# A helical minibinder against a head-tail adaptor protein

The starting design was a 66-residue minibinder that laid two helices against its target, a head-tail adaptor protein from Pseudonocardiaceae.

Target sequence: MRALATCRASLFRGYTTDPHTGDEMPSTEPVGTPFPAAIDERESRVWDSSTQTPRVVRVIRCTVPSTLEVEIGDRLRDDTNGETFTVQLVTRPRAPAGHRPETVLELRRVG

Starting design: SEIEFYIFLLDLAFENEENREDREYYLELLKRNIEEFVEDEEERRRYIERLEERFEELKAEWEREQ

A model of the two together, with the target as the first chain:
């Protein structure tokens, strides 16, 4: 495992209407309270048989408490450094012995 | 509770990692997270103590399995 980063994170959902302009904007109000998160960003080499070349793919996974109500399309902000991500997939993989499963998100960096 | 989540992360690191130095580094990251974000001093102390206890348990189990 390359490196895990732990942080506090905030979750954002949906859009709101700017009362001045009427434009729809991503909501800036967090859903719930900040929560602990573990973000693991890795590069993986895969062989692309169609081009006969190695290709690097970047995978961002984030483990969060299972009590978090999170949906595909939500935005997650790492409150330590301000990086923002969108939630692409929500899974509950098998937990270590003696634990209940926690939630693992696949993330994509915004911008 | 948050301590259960931190313990989950520690157990996961032992399950999926063979490098002892990475596990100790990860323990320190979890402790820093607790120190920075858990506001109550007594809770911070209890969480860190519990986490260190679990780390030693996992380390002992790993050594027996080698």
């Amino acid at each position: 495992m390359r490196a895990l980063a732990t942080c506090r994170a905030s979750l954002f959902r949906g859009y709101t209407t700017d009362p001045h302009t009427g434009d729809e904007m991503p909501s800036t109000e967090p859903v719930g309270t900040p929560f602990p998160a573990a973000i693991d960003e890795r590069e993986s080499r895969v062989w692309d048989s169609s081009t006969q070349t190695p290709r690097v793919v970047r995978v961002i996974r984030c483990t969060v408490p299972s009590t978090l109500e999170v949906e595909i399309g939500d935005r997650l902000r790492d409150d330590t450094n301000g990086e923002t991500f969108t939630v692409q997939l929500v899974t509950r993989p098998r937990a270590p012995a003696g634990h209940r499963p926690e939630t693992v998100l696949e993330l994509r960096r915004v911008g | 509770s948050e301590i259960e989540f931190y313990i989950f992360l520690l157990d996961l690191a032992f399950e999926n990692e063979e490098n002892r130095e990475d596990r100790e580094y990860y323990l320190e990251l979890l402790k820093r997270n607790i120190e920075e974000f858990v506001e109550d001093e007594e809770e911070r102390r209890r969480y860190i103590e519990r986490l260190e206890e679990r780390f030693e348990e996992l380390k002992a189990e790993w050594e027996r399995e080698q």

Binder helix 1 crossed the target's strands at Pro36, Ala38 and Thr63 and reached its Pro96 and His99. Helix 2 ran beside the target's N-terminal stretch, from Leu4 to Arg8.

All structures and changes in binding described here were predicted by computation, not measured. Each trial made substitutions in the template, the best design up to that point, and was compared with it.

## The aromatic face of helix 1

Trial 1 combined p.Phe5Arg, p.Tyr26Val and p.Leu30Val. Binder Phe5 had nestled among target Pro36, Thr63, Val64, Pro65 and Glu102, Tyr26 had rested on target Leu4 and Thr6, and Leu30 had grazed that threonine. Predicted binding was far weaker, and no reliable pose emerged. Burying a charge in a largely nonpolar site was probably costly, and valine also suits helices poorly.

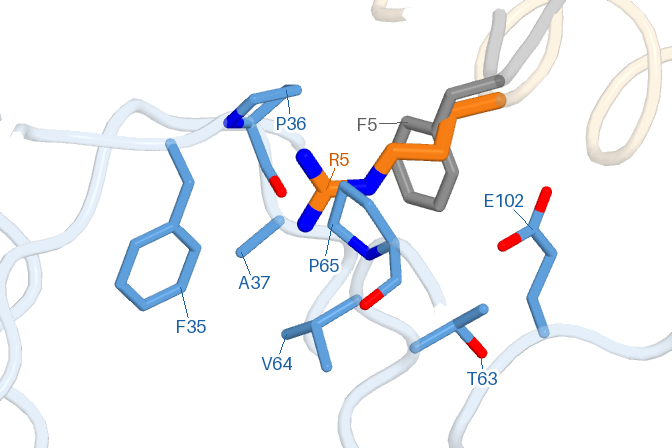
The p.Phe5Arg variant is laid onto the earlier pose near target Pro36, Thr63 and Pro65, with the old side chain gray, the new one orange and target residues blue. These views use one predicted model apiece and draw its polar contacts as dashes; only those that persist from model to model count as bonds in the text.

Trial 2 introduced p.Phe5Pro, p.Tyr6Lys and p.Glu15Asp. Beside the Phe5 site, binder Tyr6 had leaned on target Pro36, while Glu15 had met target Pro96. The variant was expected to be a much weaker binder and could not be placed with confidence. Two rings were gone, and proline, lacking a backbone NH, may have distorted the helix.

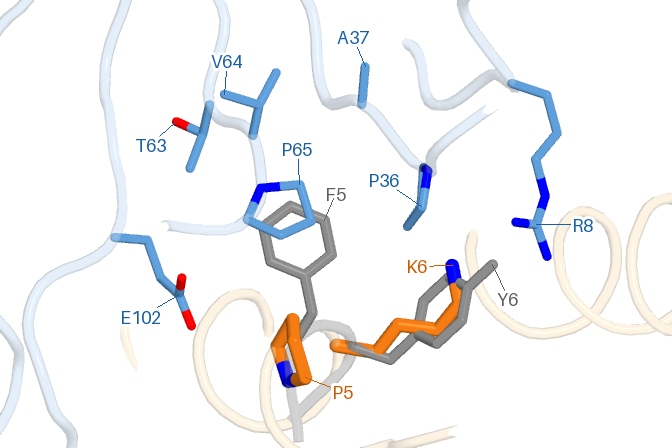
Substitutions p.Phe5Pro and p.Tyr6Lys are overlaid on the earlier pose near target Pro36 and Pro65.

Trial 3 paired p.Glu2Leu with p.Leu12Arg. Binder Glu2 had formed a salt bridge with target Arg8 and touched its Pro36, and Leu12 had lain against target Pro96. A large predicted loss followed, with no dependable pose. Giving up an ion pair and a nonpolar contact together may have been too much for this template.

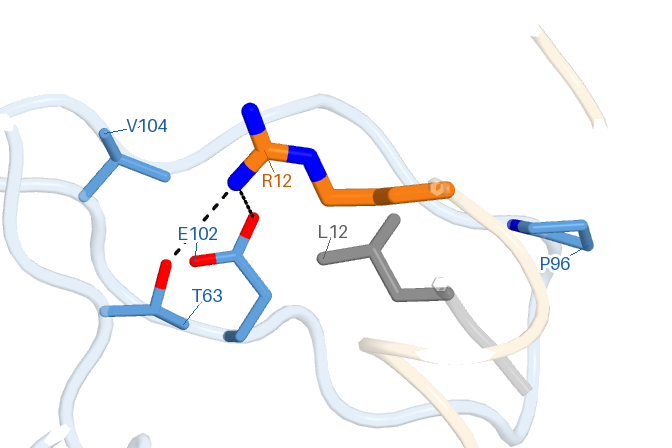
Substitution p.Leu12Arg is shown with target Thr63, Pro96 and Val104.

## Facing the target's Pro96 and His99

Trial 4 made p.Glu2Asp, p.Phe8Asn and p.Leu30Ile. Binder Phe8 had covered target Ala95, Pro96, His99 and Glu102, while Glu2 had paired with target Arg8 and Leu30 had brushed target Thr6. The design underperformed heavily in silico, and its placement was uncertain. Losing the broad ring seemed the likeliest cause, since the other substitutions were conservative.

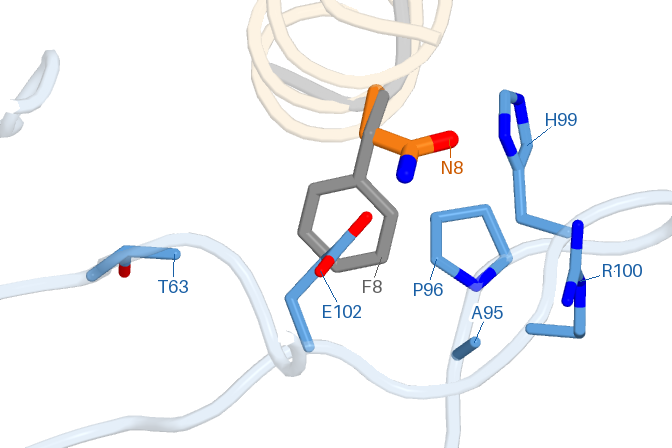
Substitution p.Phe8Asn is overlaid on the earlier pose beside target Ala95, Pro96 and His99.

Trial 5 brought together p.Glu2Asn, p.Phe8Gln, p.Asp11Glu and p.Glu15Asp. Besides the contacts of Glu2 and Phe8, this involved binder Asp11, which had hydrogen-bonded to target His99 and, like Glu15, touched target Pro96. Predicted binding was much weaker, without a credible complex. Glutamine probably could not replace a flat nonpolar surface, and asparagine could not form the salt bridge.

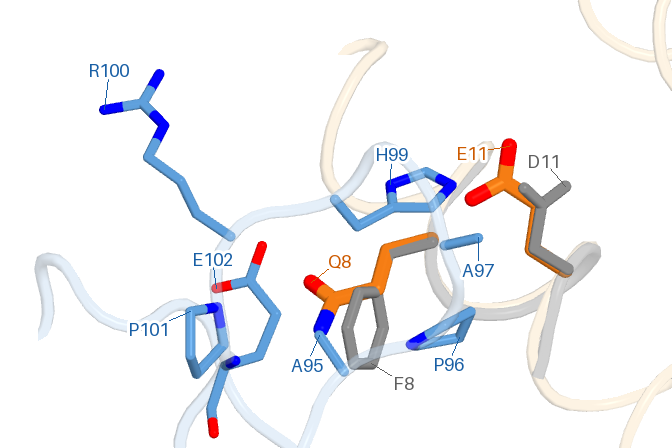
Substitutions p.Phe8Gln and p.Asp11Glu are superimposed on the earlier pose near target Pro96 and His99.

Trial 6 tested p.Phe8Gln, p.Asp11Gln, p.Leu29Tyr and p.Phe37Glu. Binder Phe8 and Asp11 had shared target Pro96 and His99, the Leu29 backbone had hydrogen-bonded to target Thr6, and Phe37 had lain against target Arg8. The predicted loss was large, and no trustworthy pose was found. Removing a ring from each helix plausibly loosened both.

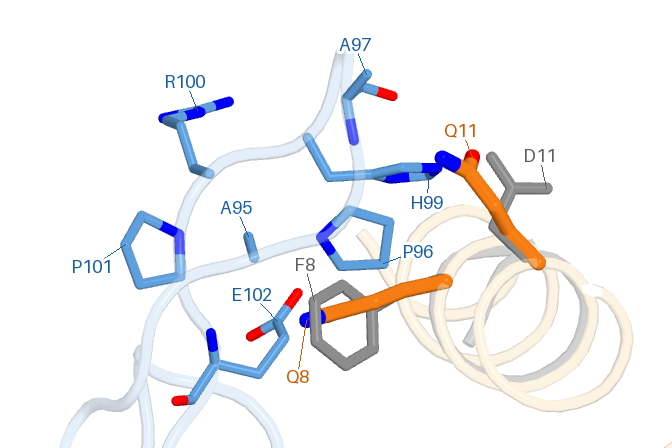
Substitutions p.Phe8Gln and p.Asp11Gln are laid onto the earlier pose beside target Pro96, His99 and Glu102.

## Around the target's Thr63

Trial 7 combined p.Ile7Leu, p.Leu12Arg, p.Asn16Tyr and p.Leu29Gln. Binder Ile7 had contacted target His99, Leu12 had met target Pro96, Asn16 had skimmed target Met1, and Leu29 had made its backbone bond to target Thr6. Predicted binding was stronger, and all four substitutions entered the template. Binder Arg12 lay against target Thr63 and hydrogen-bonded to it, and Glu17 gained a salt bridge with target Arg42. Leu7 and Gln29 touched the target only lightly, and Tyr16 made no lasting contact. The new polar bonds may have helped, but p.Leu12Arg had also been in trial 3, so its value apparently depended on the accompanying substitutions.

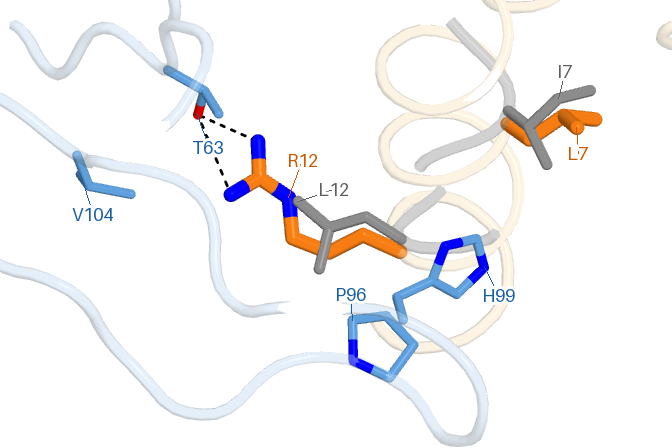
Substitutions p.Leu12Arg and p.Ile7Leu are shown with target Thr63, Pro96 and His99.

Trial 8 made p.Glu2Val, p.Arg12Met, p.Glu15Arg and p.Tyr26Phe. In this template, binder Glu2 had touched target Pro36, Arg12 had bonded to target Thr63, Glu15 had met target Pro96, and Tyr26 had rested on target Leu4. The variant was expected to be a far weaker binder. Binder Val2 scarcely reached target Pro36, Met12 and Arg15 lay on target Pro96, and Phe26 contacted target Leu4 and Thr6. The lost Thr63 bond may have contributed, though the contacts did not explain so large a drop.

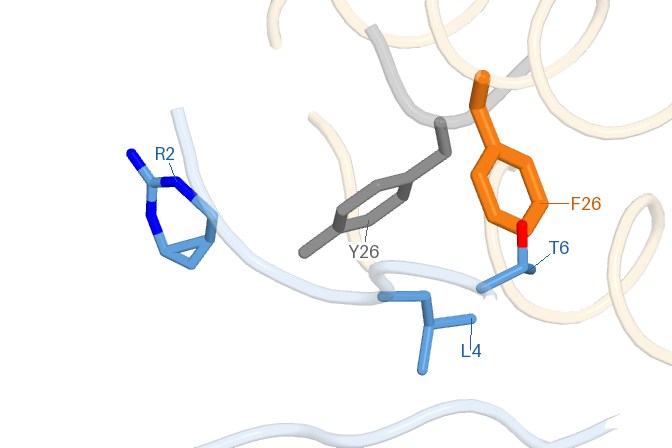
Substitution p.Tyr26Phe is shown with target Arg2, Leu4 and Thr6.

Trial 9 introduced p.Arg12Asn, p.Glu15Ile and p.Leu30Asp, whose original residues had contacted target Thr63, Pro96 and Thr6, respectively. It underperformed the template in silico. Binder Asn12 and Ile15 both touched target Pro96, and Asp30 hydrogen-bonded to target Thr6, but Glu17 lost its salt bridge with target Arg42. Asparagine was probably too short to take over arginine's bond to target Thr63.

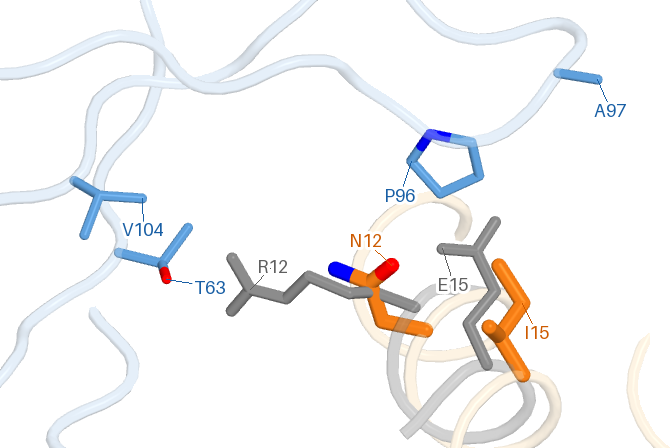
Substitutions p.Arg12Asn and p.Glu15Ile are shown with target Thr63, Pro96 and Ala97.

Trial 10 tested p.Leu7Ile, p.Phe8Ser, p.Asp11Asn and p.Arg12Met. Binder Leu7, Phe8 and Asp11 had all touched target His99, lightly in the case of Leu7, and Arg12 had bonded to target Thr63. The result was a predicted loss. The binder shifted, with Ser8 hydrogen-bonding to target Glu102, Met12 touching target Thr63 and Glu102, and Ile7 losing steady contact. Asn11 stayed against target His99 without the hydrogen bond. Serine's new bond apparently did not make up for the lost ring and polar contacts.

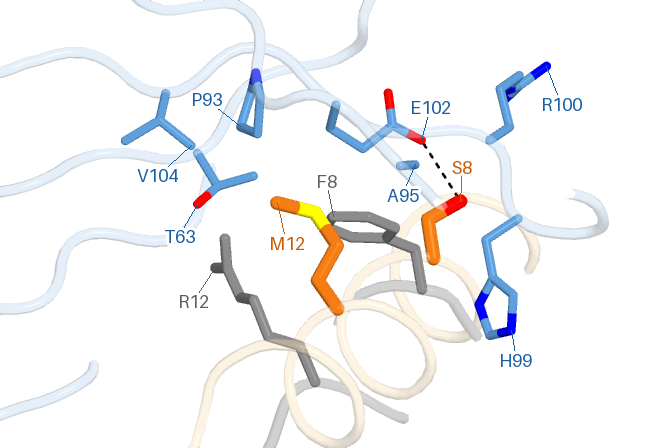
Substitutions p.Phe8Ser and p.Arg12Met are shown with target Thr63, His99 and Glu102.

## Both helices and the target's N-terminal stretch

Trial 11 paired p.Phe8Ala with p.Leu30Tyr. Binder Phe8 had spanned target Ala95, Pro96, His99 and Glu102, and Leu30 had rested on target Thr6. Predicted binding was weaker. In a shifted pose, binder Ala8 retained only target Glu102, while Tyr30 lay on target Thr6 and hydrogen-bonded to the backbone of target Leu4. Binder Arg12 moved from target Thr63 to Leu4, and Glu18 replaced Glu17 opposite target Arg42. Losing the phenyl ring may have outweighed whatever the tyrosine added.

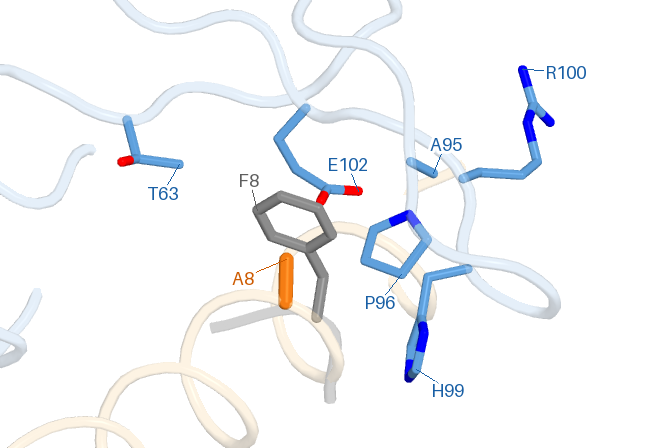
Substitution p.Phe8Ala is shown with target Ala95, Pro96, His99 and Glu102.

Trial 12 combined p.Tyr6Trp, p.Leu9Gln, p.Leu30Ile and p.Asn33Leu. Binder Tyr6 had touched target Pro36, Leu9 had covered target Ala38 and Thr63, Leu30 had met target Thr6, and Asn33 had bonded to the backbone of target Cys7. A large predicted loss resulted. The pose moved: binder Trp6 kept target Pro36, Gln9 kept only target Ala38, Ile30 hardly reached target Thr6, and Leu33 touched target Thr6 and Cys7 without the hydrogen bond. A polar group at the central position 9 was a plausible liability.

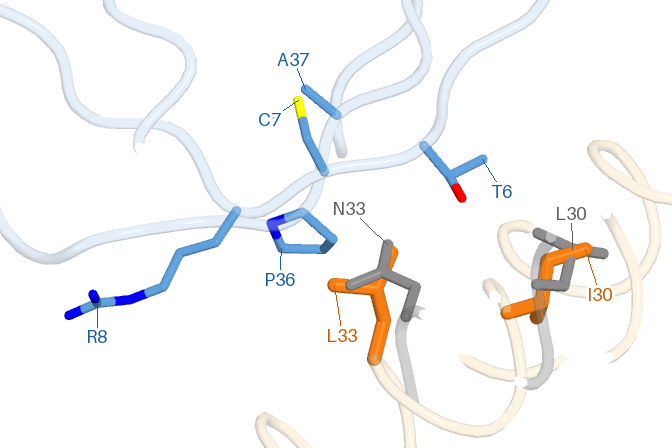
Substitutions p.Asn33Leu and p.Leu30Ile are shown with target Thr6, Cys7 and Arg8.

Trial 13 made p.Phe5Tyr and p.Phe8Val, altering the binder rings that had faced target Pro36 and Pro65, and target Pro96 and His99, respectively. The design was expected to bind far more weakly, and its pose was unresolved. The added hydroxyl may have crowded a snug site, or valine may have been too small.

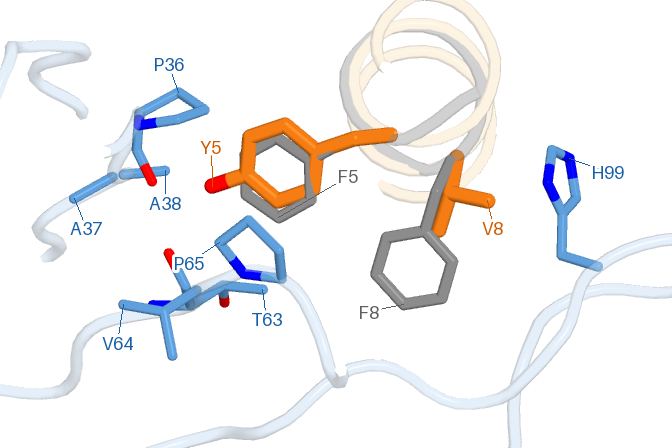
Substitutions p.Phe5Tyr and p.Phe8Val are overlaid on the earlier pose near target Pro36, Thr63 and His99.

Trial 14 introduced p.Glu2Leu, p.Leu30Tyr and p.Asn33Ser. Binder Glu2 had touched target Pro36, Leu30 had met target Thr6, and Asn33 had bonded to the target's Cys7 backbone. This design outperformed the template in silico and replaced it. Binder Leu2 contacted target Pro36 and Pro65, Tyr30 bonded to the target's Leu4 backbone while resting on its Thr6, and Ser33 made only glancing contact. As the binder shifted, its Phe5 reached target Thr6, Phe8 left target Ala95 and Pro96 for Thr63, and Glu36 formed a salt bridge with target Arg8. Leucine plausibly suited the prolines now that another acid served that arginine, though no substitution was isolated.

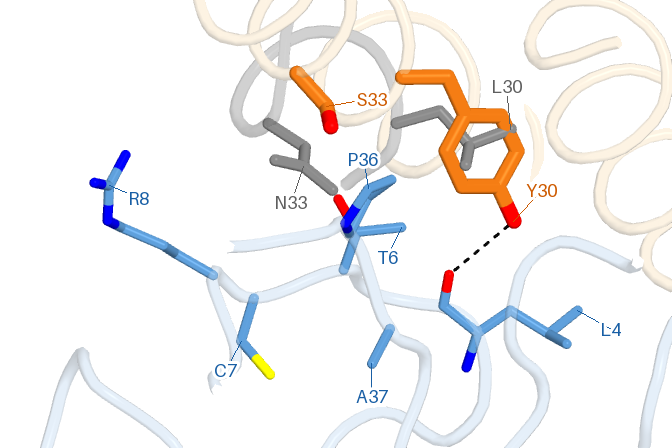
Substitutions p.Asn33Ser and p.Leu30Tyr are shown with target Leu4, Thr6 and Cys7.

## Around the target's Leu4 and Glu102

Trial 15 paired p.Ala13Val with p.Tyr30Met. Binder Ala13 had grazed target Leu4, and Tyr30 had bonded to that residue's backbone and covered target Thr6. The variant was expected to be a weaker binder. Binder Val13 settled against target Leu4, but Met30 only brushed target Thr6, which Phe5 also left. Methionine had no hydroxyl for the backbone bond, a likely cost.

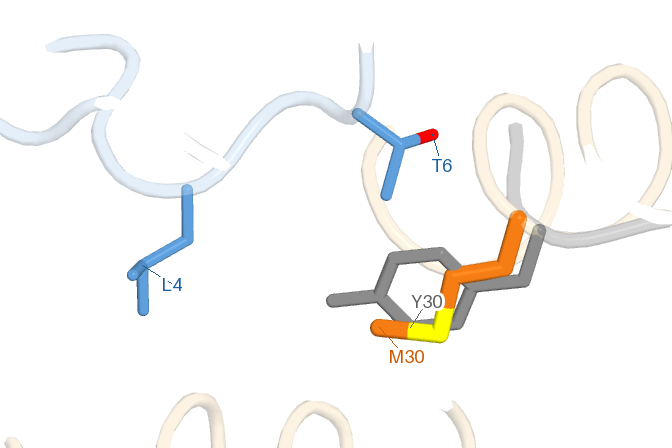
Substitution p.Tyr30Met is shown with target Leu4 and Thr6.

Trial 16 tested p.Tyr6Glu and p.Tyr30Glu. Binder Tyr6 had skimmed target Pro36, and Tyr30 had held target Leu4 and Thr6. Predicted binding was far weaker. Both glutamates made only slight contact, and the binder slid, its Phe8 returning to target Pro96 while Leu2 lost target Pro65 and Phe5 lost target Thr6 and Ala37. Charged side chains probably served poorly here, and glutamate could not ordinarily donate a hydrogen bond as tyrosine could.

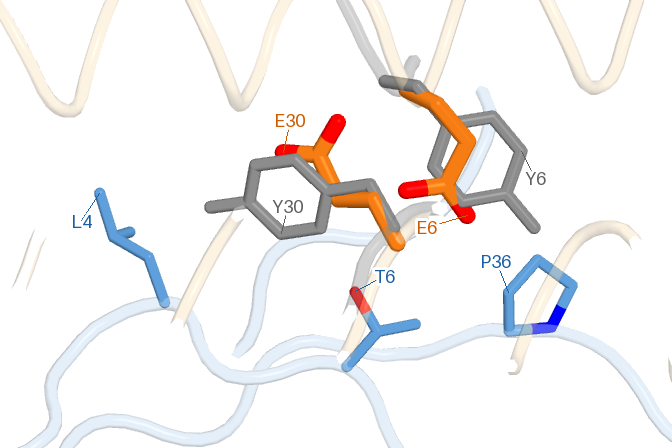
Substitutions p.Tyr30Glu and p.Tyr6Glu are shown with target Leu4, Thr6 and Pro36.

Trial 17 combined p.Glu4Gly with p.Ala13Val. Binder Glu4 had sat near the like-charged target Glu102, and Ala13 had lightly touched target Leu4. The outcome was a predicted gain, and both substitutions were kept. Binder Gly4 made no persistent contact, while Val13 rested on target Leu4. Binder Asp22 met target Arg2, and Gln29 hydrogen-bonded to target Thr6, including its backbone. Relief of repulsion and better nonpolar packing may both have helped. Since p.Ala13Val had also been in trial 15, it evidently did not ensure a gain.

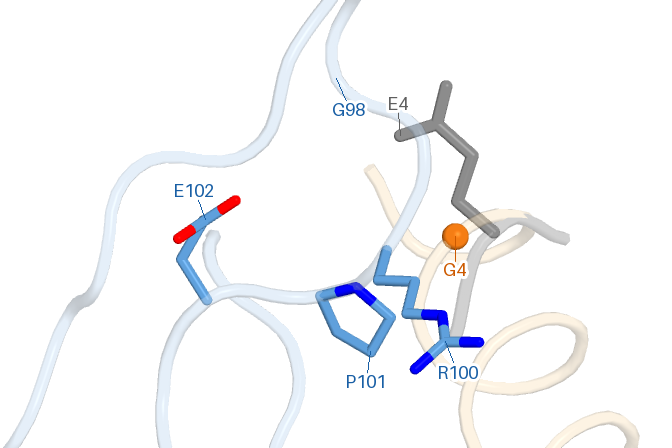
Substitution p.Glu4Gly is shown with target Arg100, Pro101 and Glu102.

## The resulting interface

The best design overall came from trial 17 and also carried the substitutions of trials 7 and 14. It had a confidently modelled interface and was expected to bind far more strongly than the starting design.

Final design: SLIGFYLFLLDRVFEYEENREDREYYLEQYKRSIEEFVEDEEERRRYIERLEERFEELKAEWEREQ

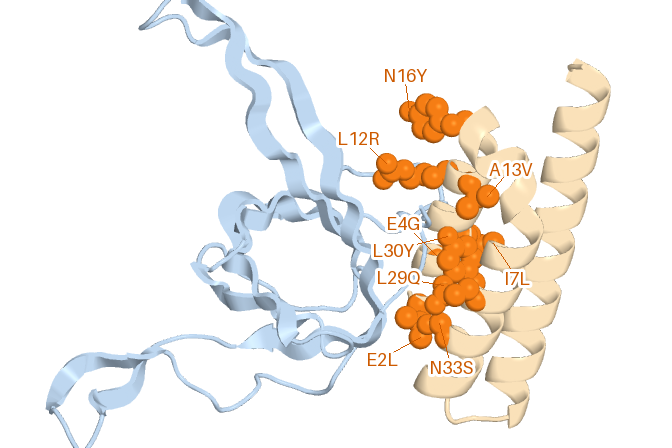
The whole final complex is shown with the target pale blue, the binder pale orange and side chains that differ from the start as orange spheres.

The predictions favored a nonpolar face on helix 1. Binder Leu2 and Phe5 covered target Pro36 and Pro65, Phe5, Phe8 and Leu9 gathered around target Thr63, and Val13 met target Leu4. Every trial replacing Phe5, Phe8 or Leu9 gave a predicted loss, although always alongside other substitutions. The same held for Arg12, which nevertheless was not among the final steady contacts.

On helix 2, they favored aromatic and hydrogen-bonding side chains along the target's N-terminal loop. Binder Tyr26 and Tyr30 bonded to the backbone of target Ala3 and Leu4, respectively, and Gln29 to target Thr6. Binder Tyr25 lay against target Arg2, and Phe37 against target Arg8, Phe35 and Pro36. Around this core, binder Glu18, Asp22 and Glu36 paired with target Arg42, Arg2 and Arg8, respectively.

The predictions argued against shrinking the phenylalanines of helix 1, making that face polar, giving up the tyrosine at binder position 30 and, more tentatively, leaving an acid beside target Glu102.